The target is a ribosomal L25p family protein from Actinomycetaceae.

Target sequence (residues named without a prefix): MADVIRLEATVRTDFGKGFARRSRMAGKVPAVVYGPNLAPVHVELPGHEVFMIVKNNRQATLSIAFDGKEQLAVIKDVQRHPVRRDILHVDLVAVEG

Starting antibody Fv (heavy chain H: and light chain L:, each numbered sequentially): VH: EVQLVESGGGLVKPGGSLRLSCAASGFTLSSFAMNWVRQAPGKGLEWVGRINPKGLIPPTDYAAPVKGRFTISRDDSKNTLYLQMNSLKSEDTAVYYCTTVKGDLLTDKYSDYWGQGTLVTVSS VL: QSVLTQPPSVSGAPGQRVTISCTGSSSNIGRGFSVYWYQQLPGTAPKLIIYGKNNRPSGVPDRFSASKSGPSASLAITGLQAEDEADYYCQSAEIGDSLVLVFGTGTKVTVL

Predicted starting complex, target first:
Amino acid sequence: MADVIRLEATVRTDFGKGFARRSRMAGKVPAVVYGPNLAPVHVELPGHEVFMIVKNNRQATLSIAFDGKEQLAVIKDVQRHPVRRDILHVDLVAVEG
Amino acid sequence: EVQLVESGGGLVKPGGSLRLSCAASGFTLSSFAMNWVRQAPGKGLEWVGRINPKGLIPPTDYAAPVKGRFTISRDDSKNTLYLQMNSLKSEDTAVYYCTTVKGDLLTDKYSDYWGQGTLVTVSS
Amino acid sequence: QSVLTQPPSVSGAPGQRVTISCTGSSSNIGRGFSVYWYQQLPGTAPKLIIYGKNNRPSGVPDRFSASKSGPSASLAITGLQAEDEADYYCQSAEIGDSLVLVFGTGTKVTVL
């Protein structure tokens, strides 16, 4: 339960409603990693792994791997479609081990 | 060169209002979280609130003692941060700083910037 | 509403090591949120001296270092110098209804 769950991520360079939808259709979930004093980094996460984390252990500490770096983060918010309930976006806040 | 300059402080009676400004140069305010931090005379630092980078929700966060009375906003065309203070109380007397820590997760480089502060005195 | 607890003062002779404790909780430092350390010289705005685990911004001497364990953090100043006489604040964050910053109560360092 206090274990760190590692997620492979890709830094996003394309934004907008259509791109985010296509990313989700490809099995990815858009996310942002930020801190109270940090510029946000926008990433795509593997959708199934995110679904399982949110379902089973939303309080887990995550290790977000992108561009040869790993950044620990915790889930702050999960944005869902109001009718379908699928995950549209995840807000992550950076932490340290 | 990054510079933050606060203005708008002064003497105000309890229950009054005051608007502080923080003019920024050398970077784009909307790309970073911007904080207001205050320090009562002879006391420690106290966080007042934050406006998040453009696109984050919620756009602002506040400390409990000021929530509902203070509003942080930003004018991107003027690269200026504002703190609207309403229903002022004597315990709001402090030097108010606008500040940011520009941290970059990709480069792991951090720099902080503070203005010199502007004094707000709430007194009868 | 949370606050990080620091000793009100510490003192040391030139060349000595002093440490400043910063005690938080499982919801801020203990959750893994970063601890920032600020130095405030008399009559000036604060200045960041430590971020991350133990990183220093450019221009901060390596005699400043920090560590954390569980809900607590510590700043160490080795080779204490007269210019180090200042107030020191730790700062972390926590998530409740919103993401808030939490400052320490502050520690005055006196060089004897």

All structures and binding outcomes here are computed predictions, and none comes from an assay.

## Trial 1: H:G103Y + L:S34N

The model suggests that H:G103Y + L:S34N leaves affinity far lower than that of the starting design. Beforehand, H:Gly103 in CDR-H3 forms backbone hydrogen bonds with target Asn37 and Ala39, while L:Ser34 in CDR-L1 hydrogen-bonds to Glu96. The variant cannot be placed reliably on the target. A bulky ring may disturb the backbone pairing, but either substitution could be responsible.

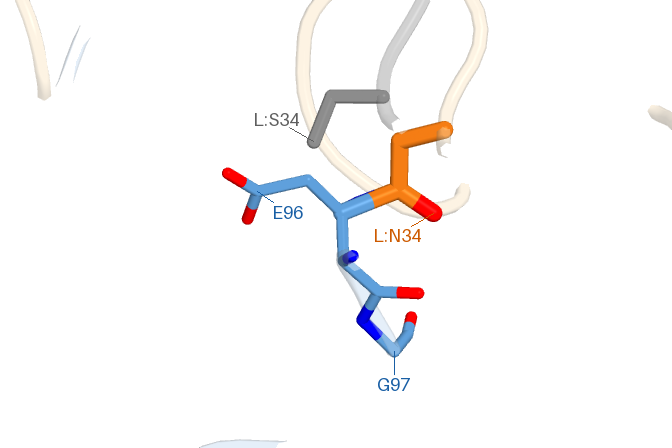
L:S34N beside Glu96 and Gly97, with the old side chain gray, the new one orange and target residues blue. These views use one predicted model apiece and draw its polar contacts as dashes; the discussion ignores those that don't recur across predictions.

## Trial 2: H:P53T + H:K102S

Against the running best, still the starting design, H:P53T + H:K102S is predicted to give a better binder. In CDR-H2, H:Thr53 rests on Pro40 as the proline did. H:Lys102 only grazes Asn37, whereas the short H:Ser102 hydrogen-bonds to the Ala39 backbone. Nearby, H:Val101 trades packing against Asn37 for a backbone hydrogen bond, and H:Asp108 gains a salt bridge with Lys69. A closer polar fit may outweigh some lost CDR-H3 packing. Both substitutions are carried forward.

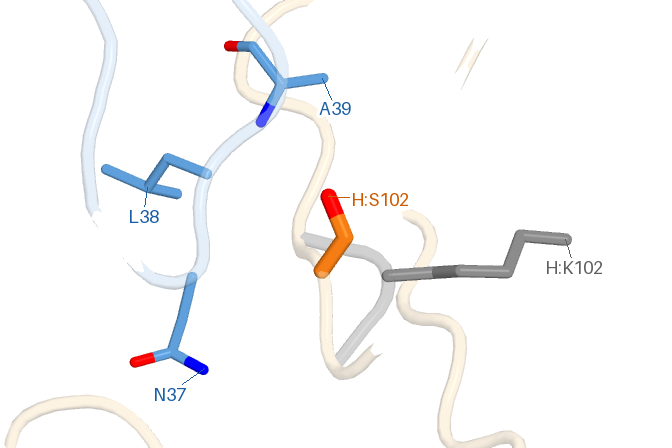
H:K102S with target Asn37, Leu38 and Ala39.

## Trial 3: L:R31H + L:L101D

In terms of predicted binding, L:R31H + L:L101D is a large step backward from the running best. L:Arg31 in CDR-L1 lightly brushes Gln59, Val74 and Val95, and L:Leu101 in CDR-L3 lies against Pro36. No dependable complex emerges for the variant. Burying a carboxylate beside the nonpolar proline would plausibly be costly, although the histidine may also contribute.

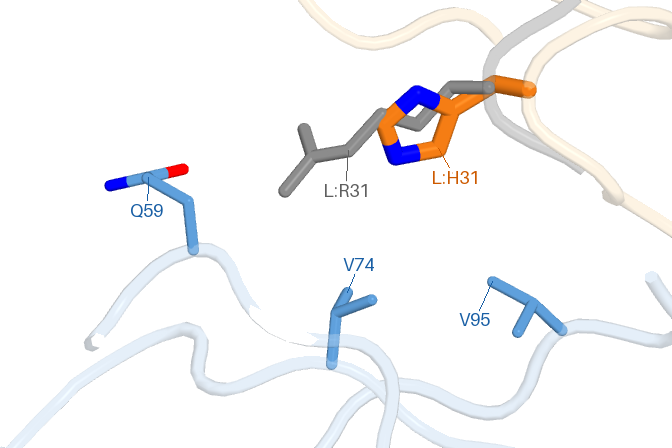
L:R31H with target Gln59, Val74 and Val95.

## Trial 4: H:T53F + H:I57L

The model suggests that H:T53F + H:I57L leaves affinity about where it was. H:Phe53 adds Val32 and Tyr34 to its Pro40 contact, while H:Leu57 stays marginal, like the isoleucine. However, H:Leu56 loses Val32, and the hydrogen bonds from H:Val101 and H:Ser102 disappear as some CDR-H3 packing returns. Gains and losses appear to cancel, and the pair is not kept.

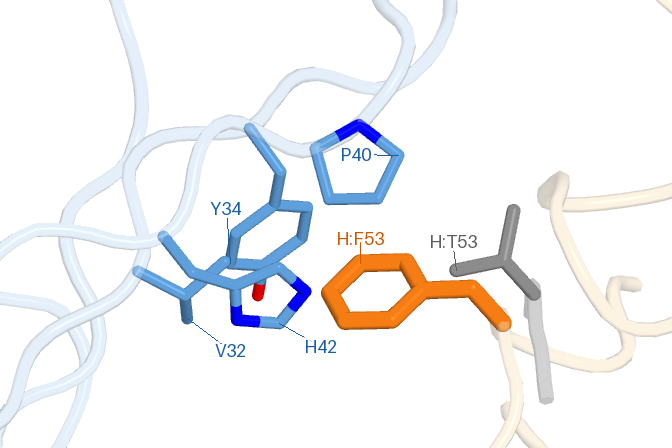
H:T53F with target Val32, Tyr34, Pro40 and His42.

## Trial 5: H:L106N + H:Y110D

Against the running best, H:L106N + H:Y110D is predicted to make a much poorer binder. In CDR-H3, H:Leu106 covers Val41 and Phe66, but asparagine merely skims Leu38. H:Asp110 loses the tyrosine's faint contact with Asn37. The binder shifts, giving up the H:Thr53 contact and the hydrogen bonds from H:Val101 and H:Ser102. A polar amide probably suits this hydrophobic patch poorly, though the added charge may share the blame.

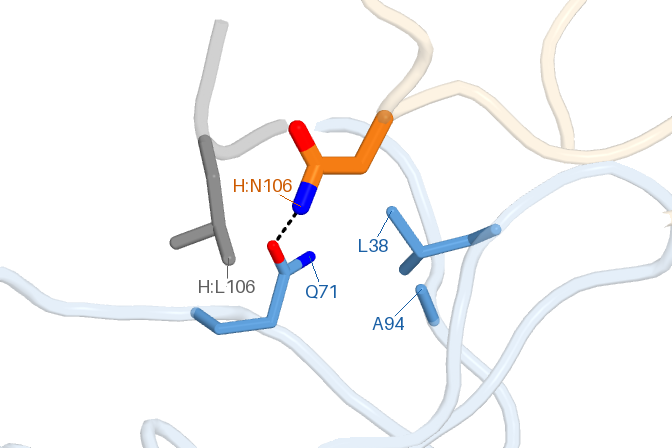
H:L106N with target Leu38, Gln71 and Ala94, the old binder superimposed on the new pose.

## Trial 6: H:G103S + L:Y36S

For computed binding, H:G103S + L:Y36S is neither a clear gain nor a clear loss. H:Ser103 preserves the backbone bonds to Asn37 and Ala39, so these do not require glycine. In CDR-L1, L:Ser36 retains little of the tyrosine's contact with Asn37. H:Ser102 and H:Asp104 gain packing, perhaps offsetting the hydrogen bonds lost by H:Ser102 and L:Ser34. The running best stands.

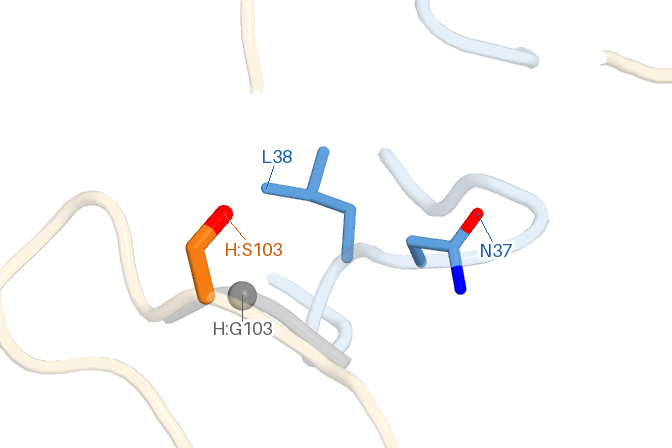
H:G103S with target Asn37 and Leu38.

## Trial 7: H:L56T + L:L101Y

The model suggests that H:L56T + L:L101Y leaves affinity far lower than before. In the running best, H:Leu56 of CDR-H2 sits against Val32 and Tyr34, and L:Leu101 against Pro36. The variant's placement is too uncertain to assign contacts. Threonine may be too short and polar for its patch, tyrosine may be too large for its space, or both.

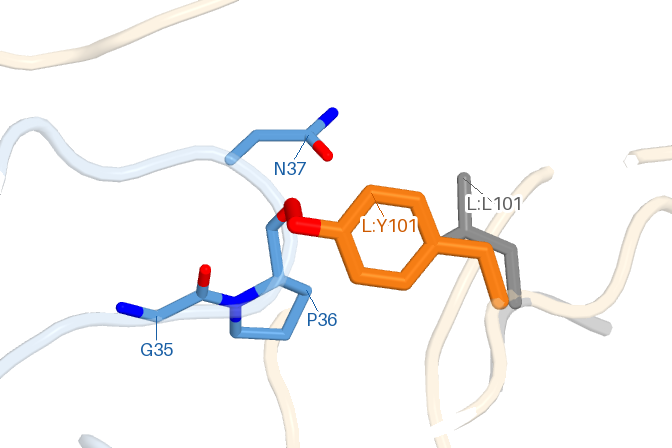
L:L101Y with target Gly35, Pro36 and Asn37.

## Trial 8: H:G103L + H:Y110L

Compared with the running best, H:G103L + H:Y110L is predicted to yield a better binder. H:Leu103 keeps the backbone bonds to Asn37 and Ala39 and adds side-chain contact with Leu38. H:Leu110 has no stable partner, but the tyrosine hardly reached Asn37. Elsewhere, H:Asp104 meets Ala39 and L:Leu99 meets Gly35. Hydrophobic packing added to intact backbone pairing is a likely explanation, though neither substitution is tested alone. Both join the running best.

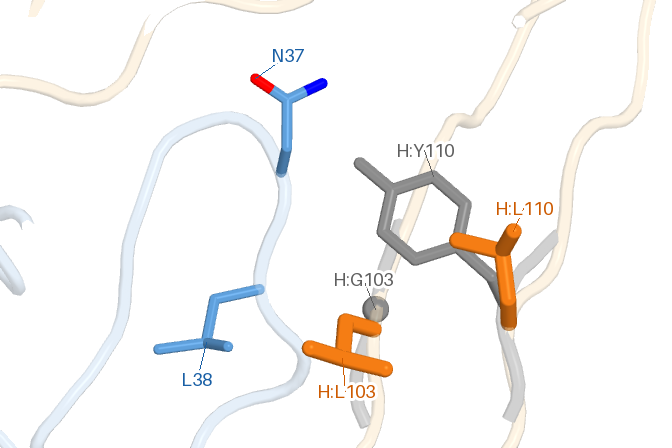
H:G103L + H:Y110L with target Asn37 and Leu38.

## Trial 9: H:I57Y + H:L105Y

In terms of modelled binding, H:I57Y + H:L105Y is a step backward. H:Tyr57, like the isoleucine, only grazes Asp91. H:Leu105 in CDR-H3 nestles among Leu38, Val41, Phe66 and Gln71, with a backbone hydrogen bond to Lys69. Tyrosine touches Val41, Phe66 and Lys69 but loses Leu38, Gln71 and that bond, while H:Leu106 loses Phe66. The flat ring seems to fit less well than a branched aliphatic side chain.

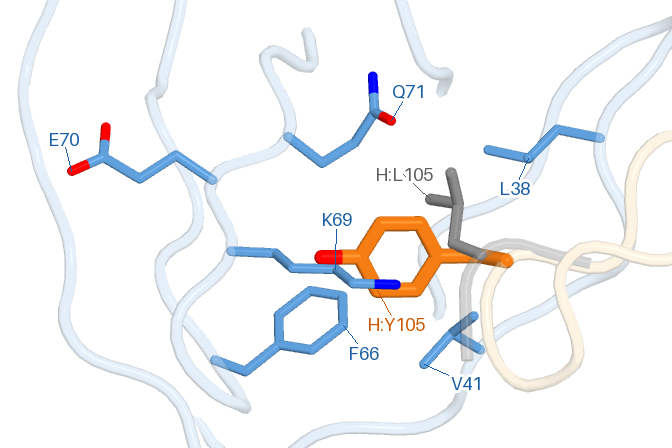
H:L105Y with target Leu38, Val41, Phe66, Lys69, Glu70 and Gln71.

## Trial 10: L:V100I + L:L101A

The model suggests that L:V100I + L:L101A leaves affinity essentially unchanged. Neither L:Val100 nor its replacement engages the target steadily, and L:Ala101 gives up the leucine's contact with Pro36. That contact thus looks dispensable. If aspartate and tyrosine at this position did harm in trials 3 and 7, charge or bulk is the likelier cause. Neither substitution is retained.

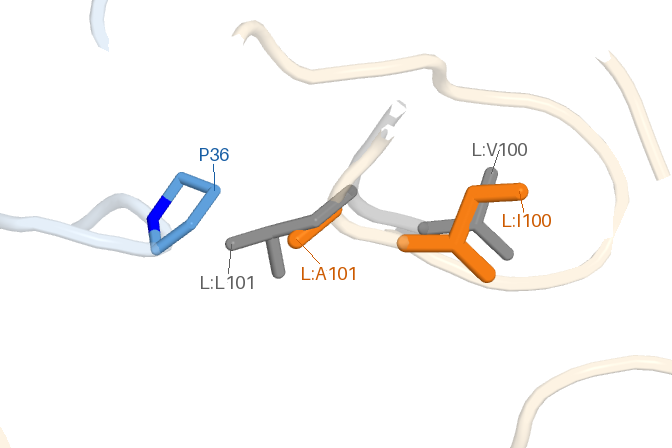
L:V100I + L:L101A with target Pro36.

## Trial 11: H:L105G + L:S98R

Against the running best, H:L105G + L:S98R is predicted to produce a poorer binder. H:Gly105 keeps the backbone bond to Lys69 but has no side chain to lay against Leu38, Val41, Phe66 and Gln71. H:Ser102 and H:Asp104 also let go of Ala39. Because neither L:Ser98 nor L:Arg98 in CDR-L3 has a lasting target contact, the vacated hydrophobic site is the more probable cause.

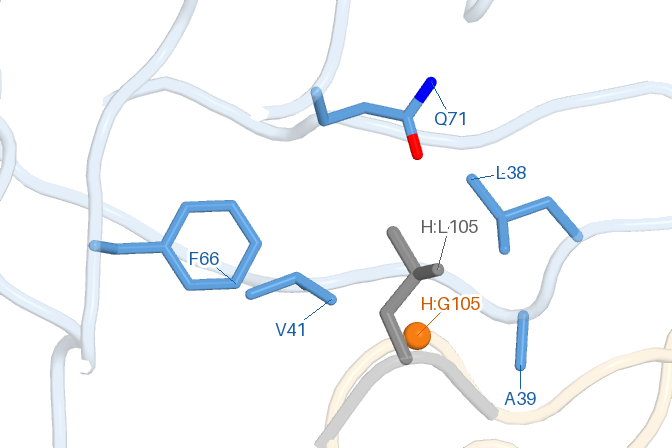
H:L105G with target Leu38, Ala39, Val41, Phe66 and Gln71.

## Trial 12: L:I95Q + L:G96Q

In predicted binding, L:I95Q + L:G96Q is about level with the running best. L:Ile95 in CDR-L3 leans on Lys76 and Val93, which glutamine scarcely reaches, and L:Gln96 loses the glycine's glancing contact with Lys76. The isoleucine's packing apparently contributes little. The pair is set aside.

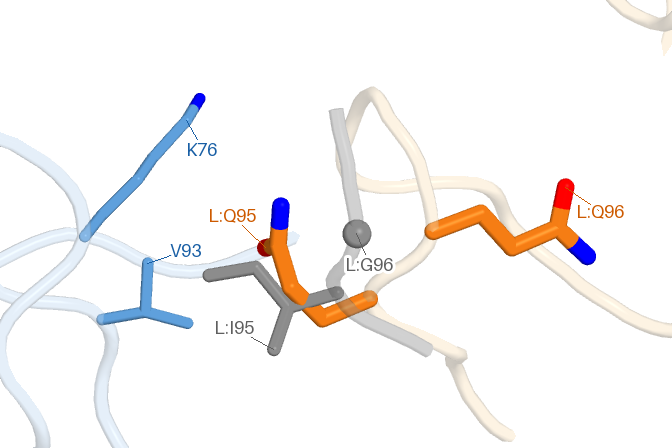
L:I95Q + L:G96Q with target Lys76 and Val93.

## Trial 13: H:L106Y + L:G96Y

The model suggests that H:L106Y + L:G96Y lowers affinity for the target. H:Leu106 spans Val11, Val41 and Phe66, whereas tyrosine holds only Val11, and H:Asp104 loses Ala39. L:Tyr96 drops the faint Lys76 contact, as the tolerated glutamine did in trial 12. Suspicion therefore falls mainly on H:Tyr106, whose larger side chain engages less of the hydrophobic patch.

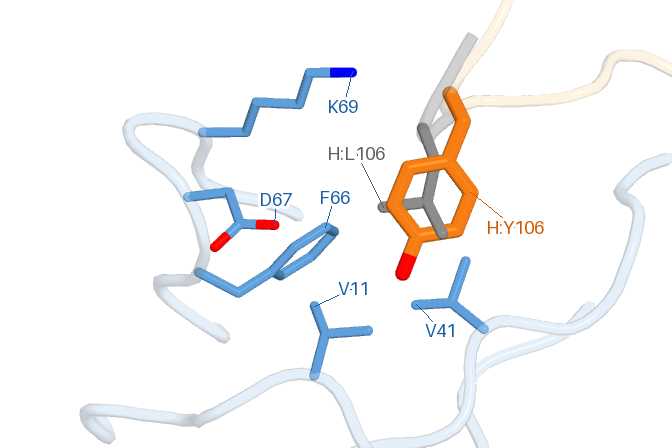
H:L106Y with target Val11, Val41, Phe66, Asp67 and Lys69.

## Trial 14: H:D108G + L:S98D

Relative to the running best, H:D108G + L:S98D is predicted to leave binding much the same. Glycine removes the H:Asp108 salt bridge with Lys69, and H:Leu105 loses its backbone bond to that lysine. L:Asp98, like the serine, finds no steady partner. A surface salt bridge often barely repays the cost of desolvating its charges, which may apply here. Neither substitution is adopted.

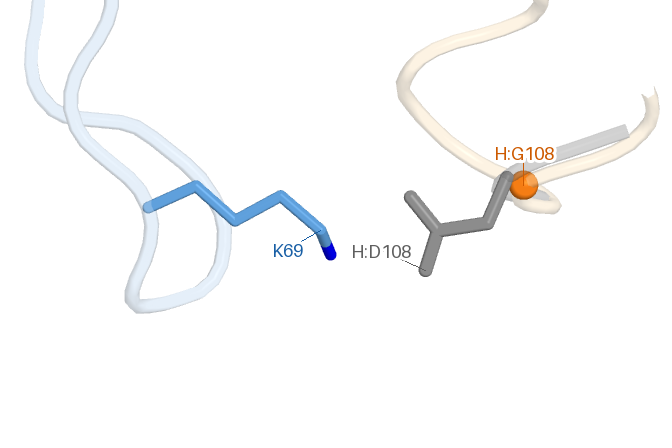
H:D108G with target Lys69.

## Trial 15: H:T53P + L:S98D

In terms of computed binding, H:T53P + L:S98D brings no evident gain or loss. The restored H:Pro53 contacts Pro40 just as threonine does, and L:Asp98 again makes no persistent contact. This hints that the gain in trial 2 owes more to H:K102S, although the surrounding sequence now differs. The running best keeps H:Thr53 and L:Ser98.

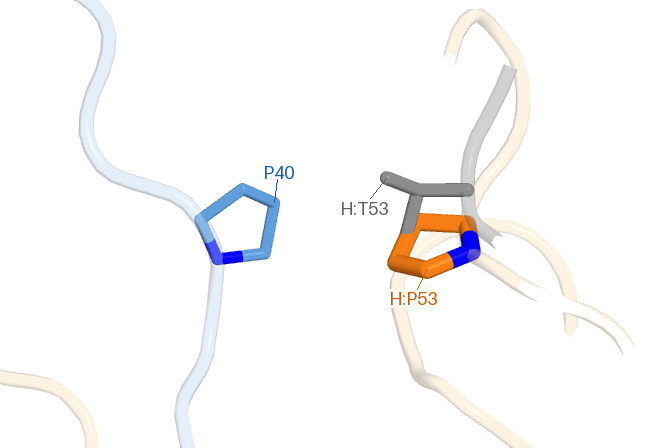
H:T53P with target Pro40.

## Trial 16: H:P58K + L:L101I

The model suggests that H:P58K + L:L101I leaves affinity higher than before. H:Pro58 in CDR-H2 has no regular partner, but lysine lies against Asp77 and forms a salt bridge with it. Its neighbor H:Ile57 now settles onto Asp77, Val78 and Gln79. L:Ile101 maintains the leucine's contact with Pro36. The contacts point to charge pairing, perhaps helped by freeing the loop from proline, though a contribution from L:Ile101 cannot be excluded. Both substitutions are carried forward.

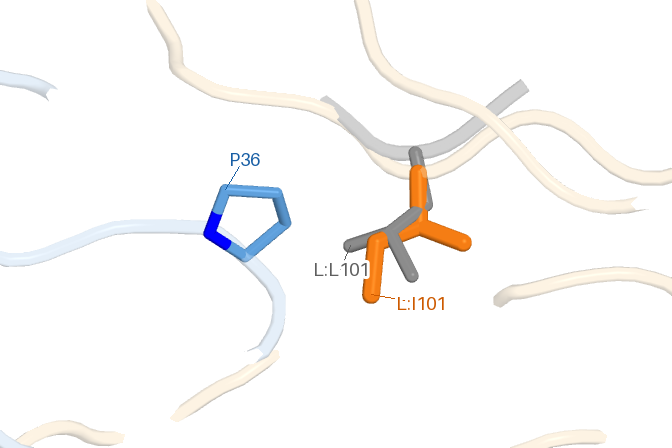
L:L101I with target Pro36.

## Trial 17: L:I95R + L:L99F

Against the running best, L:I95R + L:L99F is predicted to give a far poorer binder. L:Arg95 leaves Lys76 and Val93 to contact Val74 and hydrogen-bond with Gln59 and the Ile75 backbone. Also in CDR-L3, L:Phe99 keeps Pro36 and Val93 but exchanges Tyr34 and Gly35 for Lys76, while L:Asp97 loses its backbone bond to that lysine. The larger side chains may disrupt the loop's fit by more than the new bonds repay, but their effects cannot be separated.

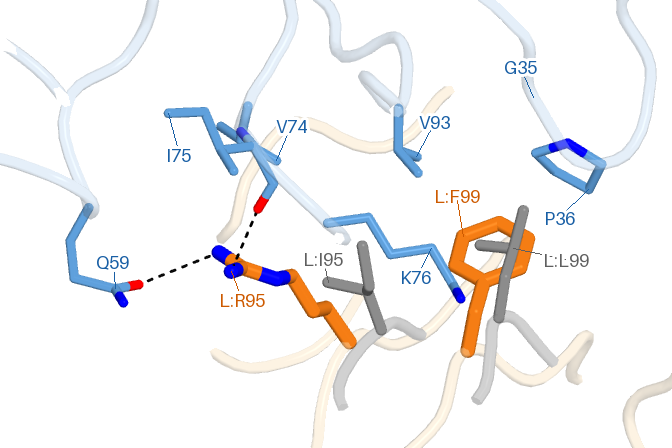
L:I95R + L:L99F with target Gly35, Pro36, Gln59, Val74, Ile75, Lys76 and Val93.

## The resulting design

The overall best is the design from trial 16, which carries H:P53T + H:P58K + H:K102S + H:G103L + H:Y110L + L:L101I. It is predicted to bind far better than the starting design, and its interface is modelled with confidence.

Final sequences: VH: EVQLVESGGGLVKPGGSLRLSCAASGFTLSSFAMNWVRQAPGKGLEWVGRINTKGLIKPTDYAAPVKGRFTISRDDSKNTLYLQMNSLKSEDTAVYYCTTVSLDLLTDKLSDYWGQGTLVTVSS VL: QSVLTQPPSVSGAPGQRVTISCTGSSSNIGRGFSVYWYQQLPGTAPKLIIYGKNNRPSGVPDRFSASKSGPSASLAITGLQAEDEADYYCQSAEIGDSLVIVFGTGTKVTVL

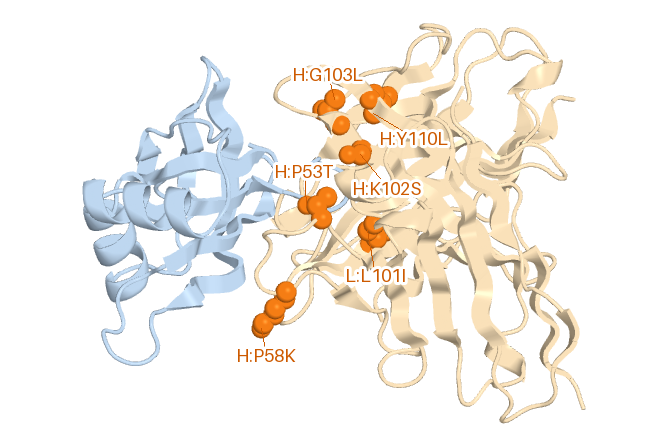
The final complex, with the target pale blue, the binder pale orange and side chains that differ from the start as orange spheres.

## What the target asks of a binder

The predictions favor a CDR-H3 that pairs its backbone with target Asn37 and Ala39 and covers the adjacent hydrophobic surface with leucines. H:Leu103 meets Leu38, while H:Leu105 and H:Leu106 together cover Val11, Leu38, Val41 and Phe66. A small polar residue, H:Ser102, suits the approach to the Ala39 backbone.

In CDR-H2, they favor aliphatic H:Leu56 against Val32 and Tyr34, and positively charged H:Lys58 opposite Asp77, with H:Ile57 packed alongside. The favored light chain places L:Leu99 across Tyr34, Gly35, Pro36 and Val93 and a small or medium nonpolar residue, such as L:Ile101, near Pro36. It also holds Glu96 through L:Gly32, L:Ser34 and L:Lys68. H:Thr53 appears more permissive, and both the H:Asp108 salt bridge and the L:Ile95 packing can be lost at little predicted cost.

Because substitutions come in pairs, the warnings are inferences. The best supported is to avoid tyrosine or glycine in place of H:Leu105, and tyrosine or asparagine in place of H:Leu106. The predictions also discourage tyrosine at H:103, threonine at H:56, aspartate or tyrosine at L:101, and L:Arg95 combined with L:Phe99. On this target's nonpolar patches, they generally favor branched aliphatic side chains over added aromatic bulk.